# Tuning an antibody against an Lrp/AsnC regulator

The target is an Lrp/AsnC family transcriptional regulator from the TACK group of archaea, possibly a single domain of the full protein.

Target sequence: MKSEKTVSAYVLITCDKGTEESVIEEIRHVDYVKEVQETFGAYNIIAKLVSRKAELIKKAISWQMRKISNVKSTLLLMEV

The site has two main parts. One runs from helical R28 and H29 through a loop containing D31 and Y32 to K34. The other passes from V50 through the loop residues R52 and K53 into a helix presenting L56, K59, A60, W63, Q64 and K67.

Starting antibody Fv: VH: QVQLVQSGAELKKPGSSVKVSCKASGYDFDDYIINWVKQAPGQGLEWIGRIDPIVDKKHYNQDFKDKATLTVDKSTNTAYMELSSLRSEDTAVYYCARSLFGILLDWGQGTLVTVSS VL: DIQMTQSPSTLSASVGDRVTITCKASENIDIYLSWYQQKPGKAPKLLIYGASILHTGVPSRFSGSGSGTDFTLTISSLQPDDFATYYCGQDFSPSLTFGQGTKVEVK

Here is the predicted structure of the unmutated complex.
Amino acid sequence: MKSEKTVSAYVLITCDKGTEESVIEEIRHVDYVKEVQETFGAYNIIAKLVSRKAELIKKAISWQMRKISNVKSTLLLMEV
Amino acid sequence: QVQLVQSGAELKKPGSSVKVSCKASGYDFDDYIINWVKQAPGQGLEWIGRIDPIVDKKHYNQDFKDKATLTVDKSTNTAYMELSSLRSEDTAVYYCARSLFGILLDWGQGTLVTVSS
Amino acid sequence: DIQMTQSPSTLSASVGDRVTITCKASENIDIYLSWYQQKPGKAPKLLIYGASILHTGVPSRFSGSGSGTDFTLTISSLQPDDFATYYCGQDFSPSLTFGQGTKVEVK
Repeated sequence: MKSEKTVSAYVLITCDKGTEESVIEEIRHVDYVKEVQETFGAYNIIAKLVSRKAELIKKAISWQMRKISNVKSTLLLMEV
Repeated sequence: QVQLVQSGAELKKPGSSVKVSCKASGYDFDDYIINWVKQAPGQGLEWIGRIDPIVDKKHYNQDFKDKATLTVDKSTNTAYMELSSLRSEDTAVYYCARSLFGILLDWGQGTLVTVSS
Repeated sequence: DIQMTQSPSTLSASVGDRVTITCKASENIDIYLSWYQQKPGKAPKLLIYGASILHTGVPSRFSGSGSGTDFTLTISSLQPDDFATYYCGQDFSPSLTFGQGTKVEVK
């Protein structure tokens, strides 16, 4: 049986107020990002990342997502 | 070893189209992004766009969004770039390259596309 | 788009020389810069990423430095295999851009 297991993760993101649309557009270009949308509450944005390796998702967050200037924090939630 | 093997040189008339292939081997195709880069004769490198094979997401250089179309076939580990409405300024060597995070790790050998009357 | 400007455009050097190539970004790109080597008729080859991290298999005579807008590629002792054109490229932006190239040729 050939199993192409993928791993999914959700990233909860806070950003500077009023910058949500521009931050969403930048996150859309981060490797492995499948979906990104605005949220209400303690976090402004949620992104879903999909890869075959959790390590690649973590590296995309640290290398690509955290460089976005209006991003204040990220919280990674790996899907079980 | 990672290999990206591109299709052979093409001689085309203005107004036609061309589809360049890039067959990948030696790695898990779905883990990496495929990019395309143009190099006109005697010129530097110009990024065309990239495609993520897992999430089927594409990003184009704005200068190429009406020129290039990127696709993948995961069953054959092959990426494709189609150039439409060919003009003389489209004459160039076109490279595919696999990347992580915008870092172009491994490159194909290049495909010369010549557009001439 | 972020413009990348290399200097010099052409550099004449001898085997054994220390060679320095610079790359300047039109805006702050932090450390998100790579260096590529291209020989005539061949594809580019990655040398350095993250401004200073040597790619696997690249000889230790190559080194990179810089952050922000000013970056340097150094070849500590030029070898015959090092005569080539070198390009910097940034991945800070979703749209990748490259410098215009620096040709290192025999003196």

All structures and binding effects here are computed rather than measured. Numbering is sequential along each chain. Antibody residues carry a VH or VL label, and unlabeled residues belong to the target. Each round is compared with the parent sequence, the best design so far, which carries forward unless a variant beats it.

## CDR-H3 and the light chain at the helix

Round 1 combines VH I33H/F101S with VL Y32E. VH I33 rests on D31, while VH F101 makes a backbone hydrogen bond to D31 and packs against it, K59, A60, W63 and Q64. VL Y32 lies against W63 and K67 and hydrogen bonds to the W63 backbone. The combination is computed to be strongly unfavorable. No reliable binding mode emerges, plausibly because two aromatic rings leave the helix at once.

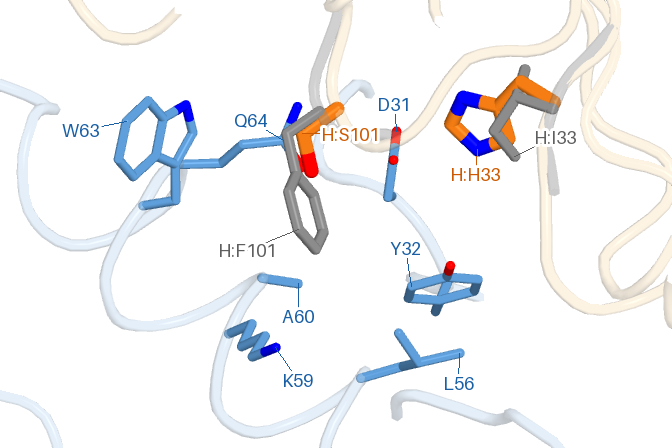
VH F101S/I33H, laid onto the parent pose near D31, K59 and W63, with old side chains gray, new ones orange and target residues blue. Throughout, dashed lines are the polar contacts of just the one model drawn; the discussion ignores those that don't recur across predictions.

Round 2 tries VH I54P/F101L with VL D91Q. VH I54 contacts V50 and S51, VH F101 spans loop and helix, and the VL D91 backbone bonds to K67. The result is computed to be unfavorable. VH P54 contacts Y32 instead, and VL Q91 only grazes K67. VH L101 keeps the backbone bond and helix contacts but stops packing on D31, suggesting that leucine fills this space less completely.

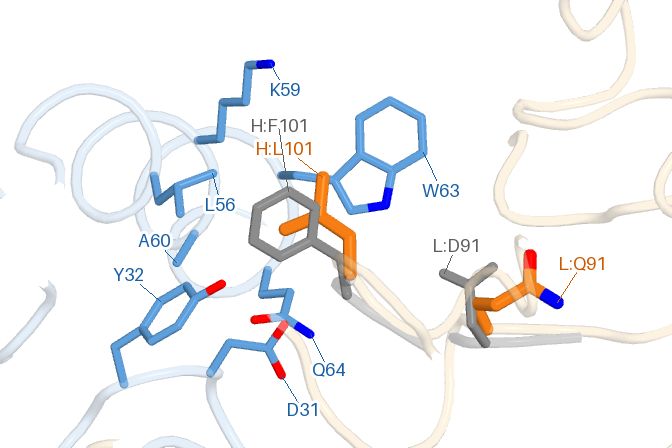
VH F101L and VL D91Q, with target D31, K59, W63 and Q64.

In round 3, VH F101P and VL Y32S/F92Q replace three aromatics at the helix, including VL F92, which packs on K67 and bonds to it through the backbone. This set is computed to be unfavorable. The pose shifts, and both new VL side chains make only glancing contact. VH P101 sits against L56, K59 and W63 without the D31 bond, perhaps because proline has no backbone NH.

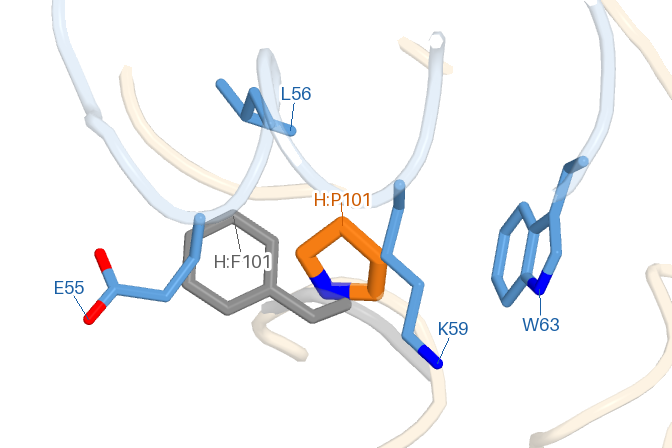
VH F101P near L56, K59 and W63, with the old binder laid onto the new pose.

Round 4 brings VH D28G/F101L and VL Y32N. VH D28 packs on R52 and forms a salt bridge with it, while the two rings cover W63. Together, the mutations are computed to be highly unfavorable, and the antibody finds no dependable position. Trimming contacts at both ends of the site may leave too little to hold it.

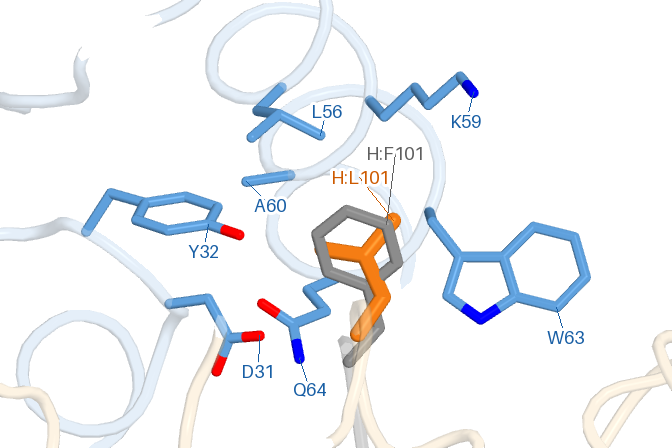
VH F101L, with target D31, A60, W63 and Q64.

## R52, L56 and the neighboring loop

Round 5 pairs VH D28I, at the R52 salt bridge, with VL P94S, where proline touches H29. The pair is computed to be favorable and becomes the parent sequence. Both new residues keep packing on the same partners. VH D31 now forms the salt bridge to R52, and VL D91 gains a hydrogen bond to W63. Isoleucine may suit arginine's hydrocarbon stem while a neighbor handles the charge, though either mutation could account for the gain.

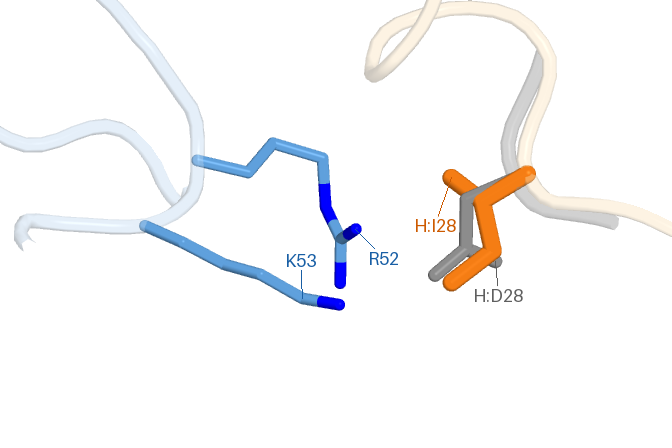
VH D28I beside R52 and K53.

Round 6 tests VH D31E/L100V/G102D. VH D31 pairs with R52 and K53, touches L56 and bonds to Y32 through its backbone. VH L100 packs on L56, and VH G102 skims Q64. The trio is computed to be unfavorable. VH E31 keeps the K53 salt bridge but cedes R52 to VH D30, and VH V100 hardly reaches L56. VH D102 puts a negative charge near target D31, so repulsion probably compounds the looser packing.

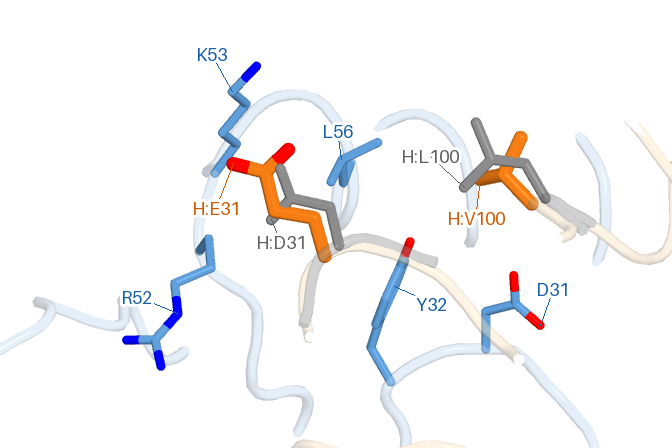
VH D31E/L100V, with target Y32, R52, K53 and L56.

Round 7 makes VH I28S/R50I/L100D. VH I28 and VH L100 pack on R52 and L56, respectively, and VH R50 brushes H29. The effect is computed to be strongly unfavorable, with no trustworthy pose. One likely cost is placing a charged aspartate against hydrophobic L56.

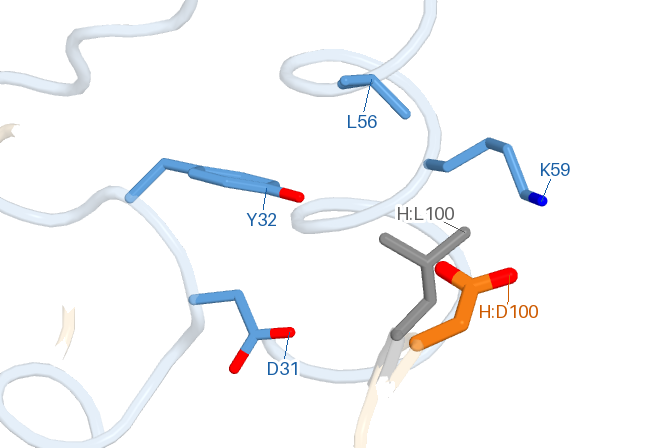
VH L100D, with target D31, Y32, L56 and K59.

Round 8 introduces VH D52N/F101Y and VL F92Y. VH D52 hydrogen bonds to the Y32 backbone, and both phenylalanines lie on the helix. This variant is computed to be about neutral, so the parent stays. Both tyrosines preserve the old contacts, and VH Y101 adds a bond to the L56 backbone. VH N52 loses its bond, and VH D31 its K53 salt bridge, so gains and losses may cancel.

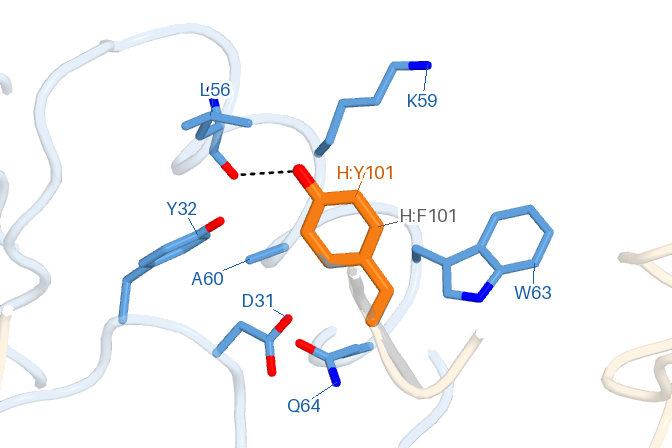
VH F101Y, with target D31, L56, A60 and W63.

Round 9 joins VH L100N/F101L with VL S93Q, changing the L56 contact, the adjacent ring and a serine at the edge of K67. The outcome is computed to be unfavorable. VH N100 trades L56 packing for a hydrogen bond to Y32, VH L101 again falls short of packing on D31, and VL Q93 stays peripheral. The new bond apparently cannot repay the lost packing.

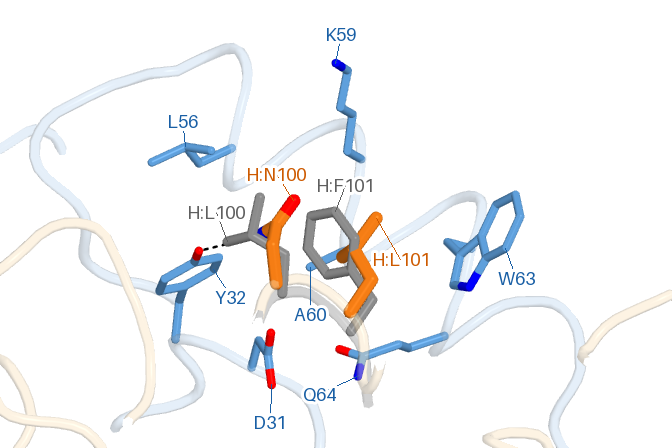
VH L100N/F101L, with target D31, Y32, L56 and W63.

## CDR-H1, CDR-H2 and the rim

Round 10 applies VH D52Y/I54R to the residues that bond to Y32 and pack on V50 and S51. These mutations are computed to be unfavorable. VH Y52 packs on Y32 and bonds to the V50 backbone instead. VH R54 lands against R52, where two positive charges probably repel.

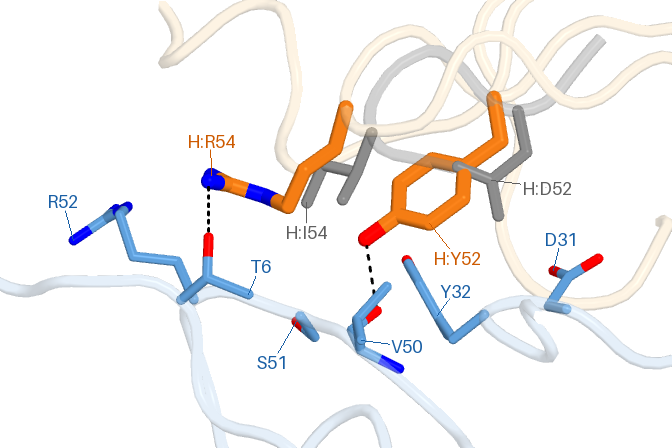
VH D52Y/I54R, with target Y32, V50, S51 and R52.

Round 11 carries VH D30E/I34M/K58T. VH D30 just reaches R52, and the other two have no consistent target contact. The set is computed to be favorable and is adopted as the parent sequence. The new residues are no more engaged than the old, so the contacts do not explain the gain.

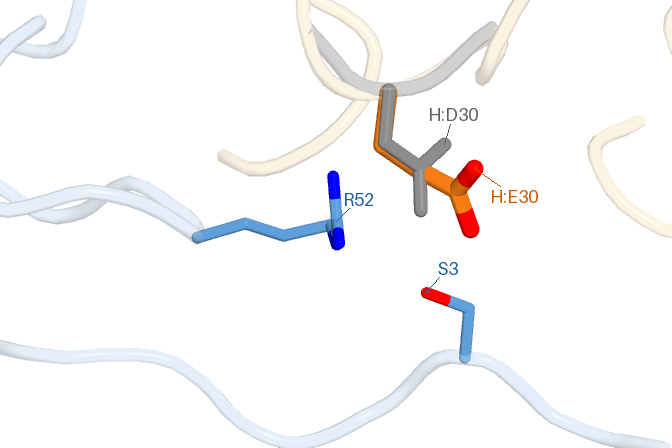
VH D30E near S3 and R52.

Round 12 combines VH I33L with VL D91N/S95N. VH I33 touches D31, VL D91 now makes hydrogen bonds to W63 and K67 plus a K67 salt bridge, and VL S95 has no regular partner. The net effect is computed to be roughly neutral, and the parent is retained. VH L33 extends its packing to Y32, perhaps offsetting the bonds that VL N91 gives up and the loss of contact between VH F101 and W63.

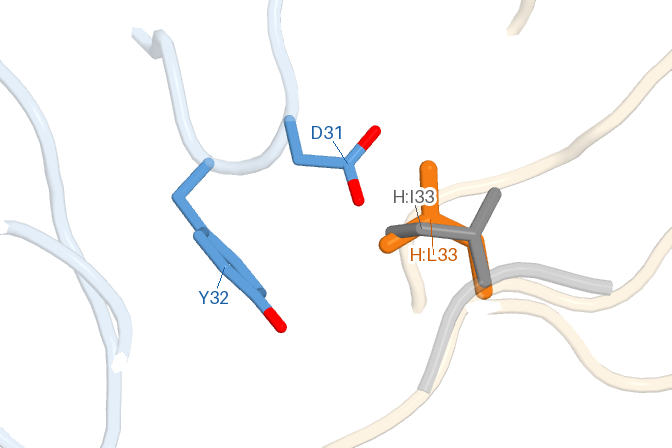
VH I33L beside target D31 and Y32.

Round 13 makes VL I31V/Y49R, at two positions on the fringe of W63. This too is computed to be essentially neutral, leaving the parent in place. VL V31 still grazes W63, and VL R49 has no lasting contact. VH I103 comes off W63 and VL D91 loses its K67 bonds, which suggests that these contacts contribute little.

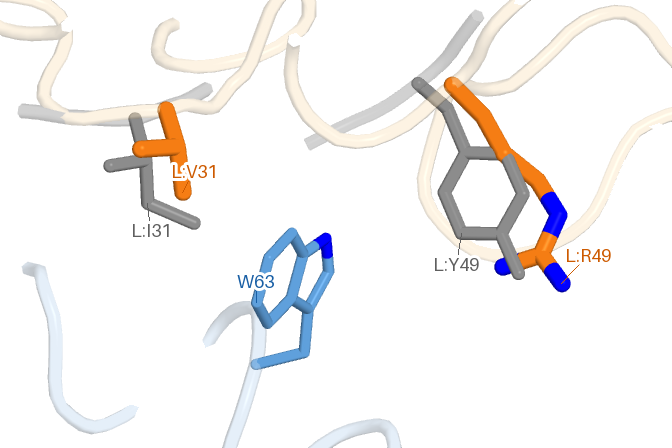
VL I31V/Y49R around W63.

## The stretch from H29 to Y32 and the helix beside it

Round 14 puts VH I33F/L100S and VL S94D at the contacts with D31, L56 and H29, respectively. The variant is computed to be very unfavorable and yields no convincing complex. Phenylalanine may crowd the target loop, while serine is probably too small and polar to cover L56.

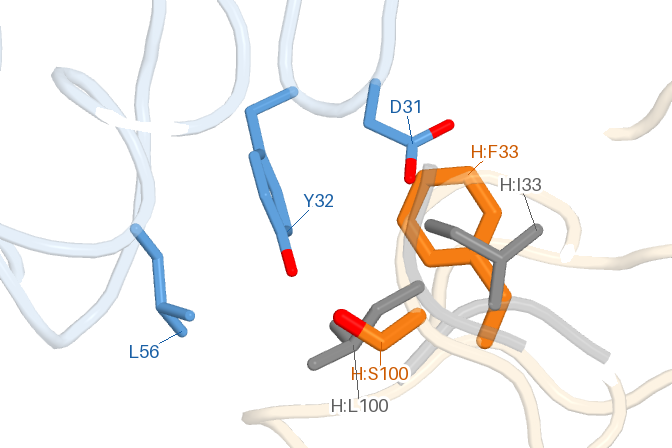
VH I33F/L100S, with target D31, Y32 and L56.

Round 15 explores VH D31P/R50Q/D52Y. VH D31 bridges R52 and K53 and bonds to Y32, while VH R50 and VH D52 bond to the backbones of H29 and Y32. The change is computed to be strongly unfavorable. VH P31 merely packs on R52, VH Q50 brushes H29, and VH Y52 again bonds to V50. Losing all three hydrogen bonds to this stretch likely outweighs a new salt bridge from VH E30 to R52.

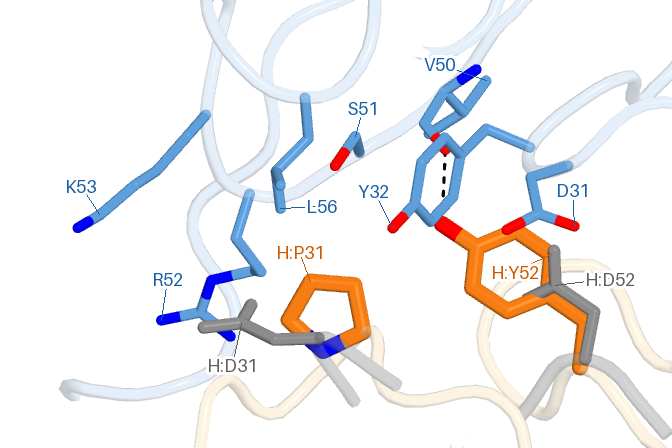
VH D31P/D52Y, with target Y32, V50, R52 and K53.

Round 16 tries VH I33L/P53I with VL D91N. VH I33 touches D31, VH P53 has no stable contact, and VL D91 bonds to W63 and K67. The combination is computed to be favorable, giving a new parent sequence. VL N91 again sheds those bonds, but VH L33, VH I54 and VH V55 all now pack on Y32. VH I53 has no stable contact either and may reshape CDR-H2. Round 12 differed only in having VL S95N in place of VH P53I, so either the isoleucine helps or that asparagine hurts.

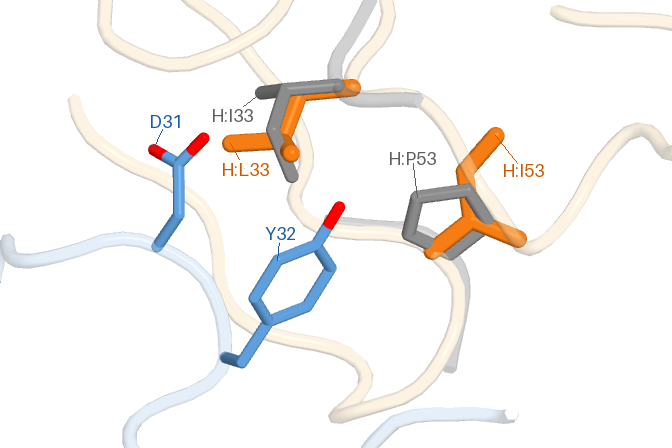
VH I33L/P53I near target D31 and Y32.

Round 17 combines VH I28P/D52E with VL Y32R. VH I28 packs on R52, VH D52 bonds to Y32, and VL Y32 lies on W63 and K67. The package is computed to be unfavorable. VH E52 and VL R32 keep their hydrogen bonds to the target backbone, but the arginine no longer packs on the helix and VH P28 scarcely meets R52. Lost packing is the likely cost.

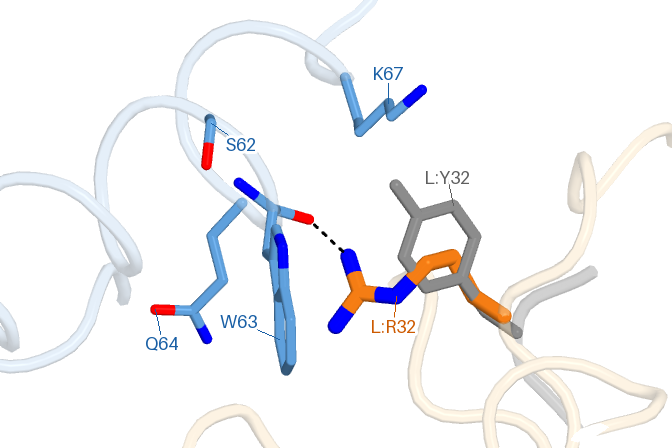
VL Y32R, with target S62, W63, Q64 and K67.

## What this target wants

The best design comes from round 16 and carries VH D28I/D30E/I33L/I34M/P53I/K58T with VL D91N/P94S. It is computed to be far more favorable than the start, with a confidently modeled interface.

Final sequence: VH: QVQLVQSGAELKKPGSSVKVSCKASGYIFEDYLMNWVKQAPGQGLEWIGRIDIIVDKTHYNQDFKDKATLTVDKSTNTAYMELSSLRSEDTAVYYCARSLFGILLDWGQGTLVTVSS VL: DIQMTQSPSTLSASVGDRVTITCKASENIDIYLSWYQQKPGKAPKLLIYGASILHTGVPSRFSGSGSGTDFTLTISSLQPDDFATYYCGQNFSSSLTFGQGTKVEVK

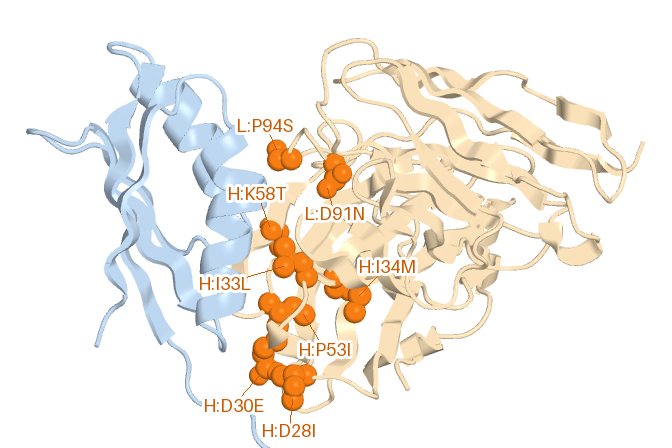
The final complex, with the target pale blue, the antibody pale orange and side chains that differ from the start as orange spheres.

Every round changes several residues, so individual preferences are inferences. At the helix, the predictions favor aromatic rings: phenylalanine or tyrosine at VH 101, between D31 and the helix, and at VL 92 against K67, plus tyrosine at VL 32 over W63 and K67. They also favor leucine at VH 100 on L56. The acid at VL 91 appears dispensable.

Around the loop, they favor aliphatic side chains at VH 33, VH 54 and VH 55 to surround Y32, with VH R50 and VH D52 bonding to the target backbone. R52 seems best met by isoleucine at VH 28 for packing and aspartate at VH 31 for charge.

The predictions argue against smaller or polar residues at VH 100, rings at VH 33, tyrosine at VH 52 and proline at VH 31. They also discourage a positive charge facing R52, an extra acid beside target D31, and above all stripping the aromatic rings from the helix.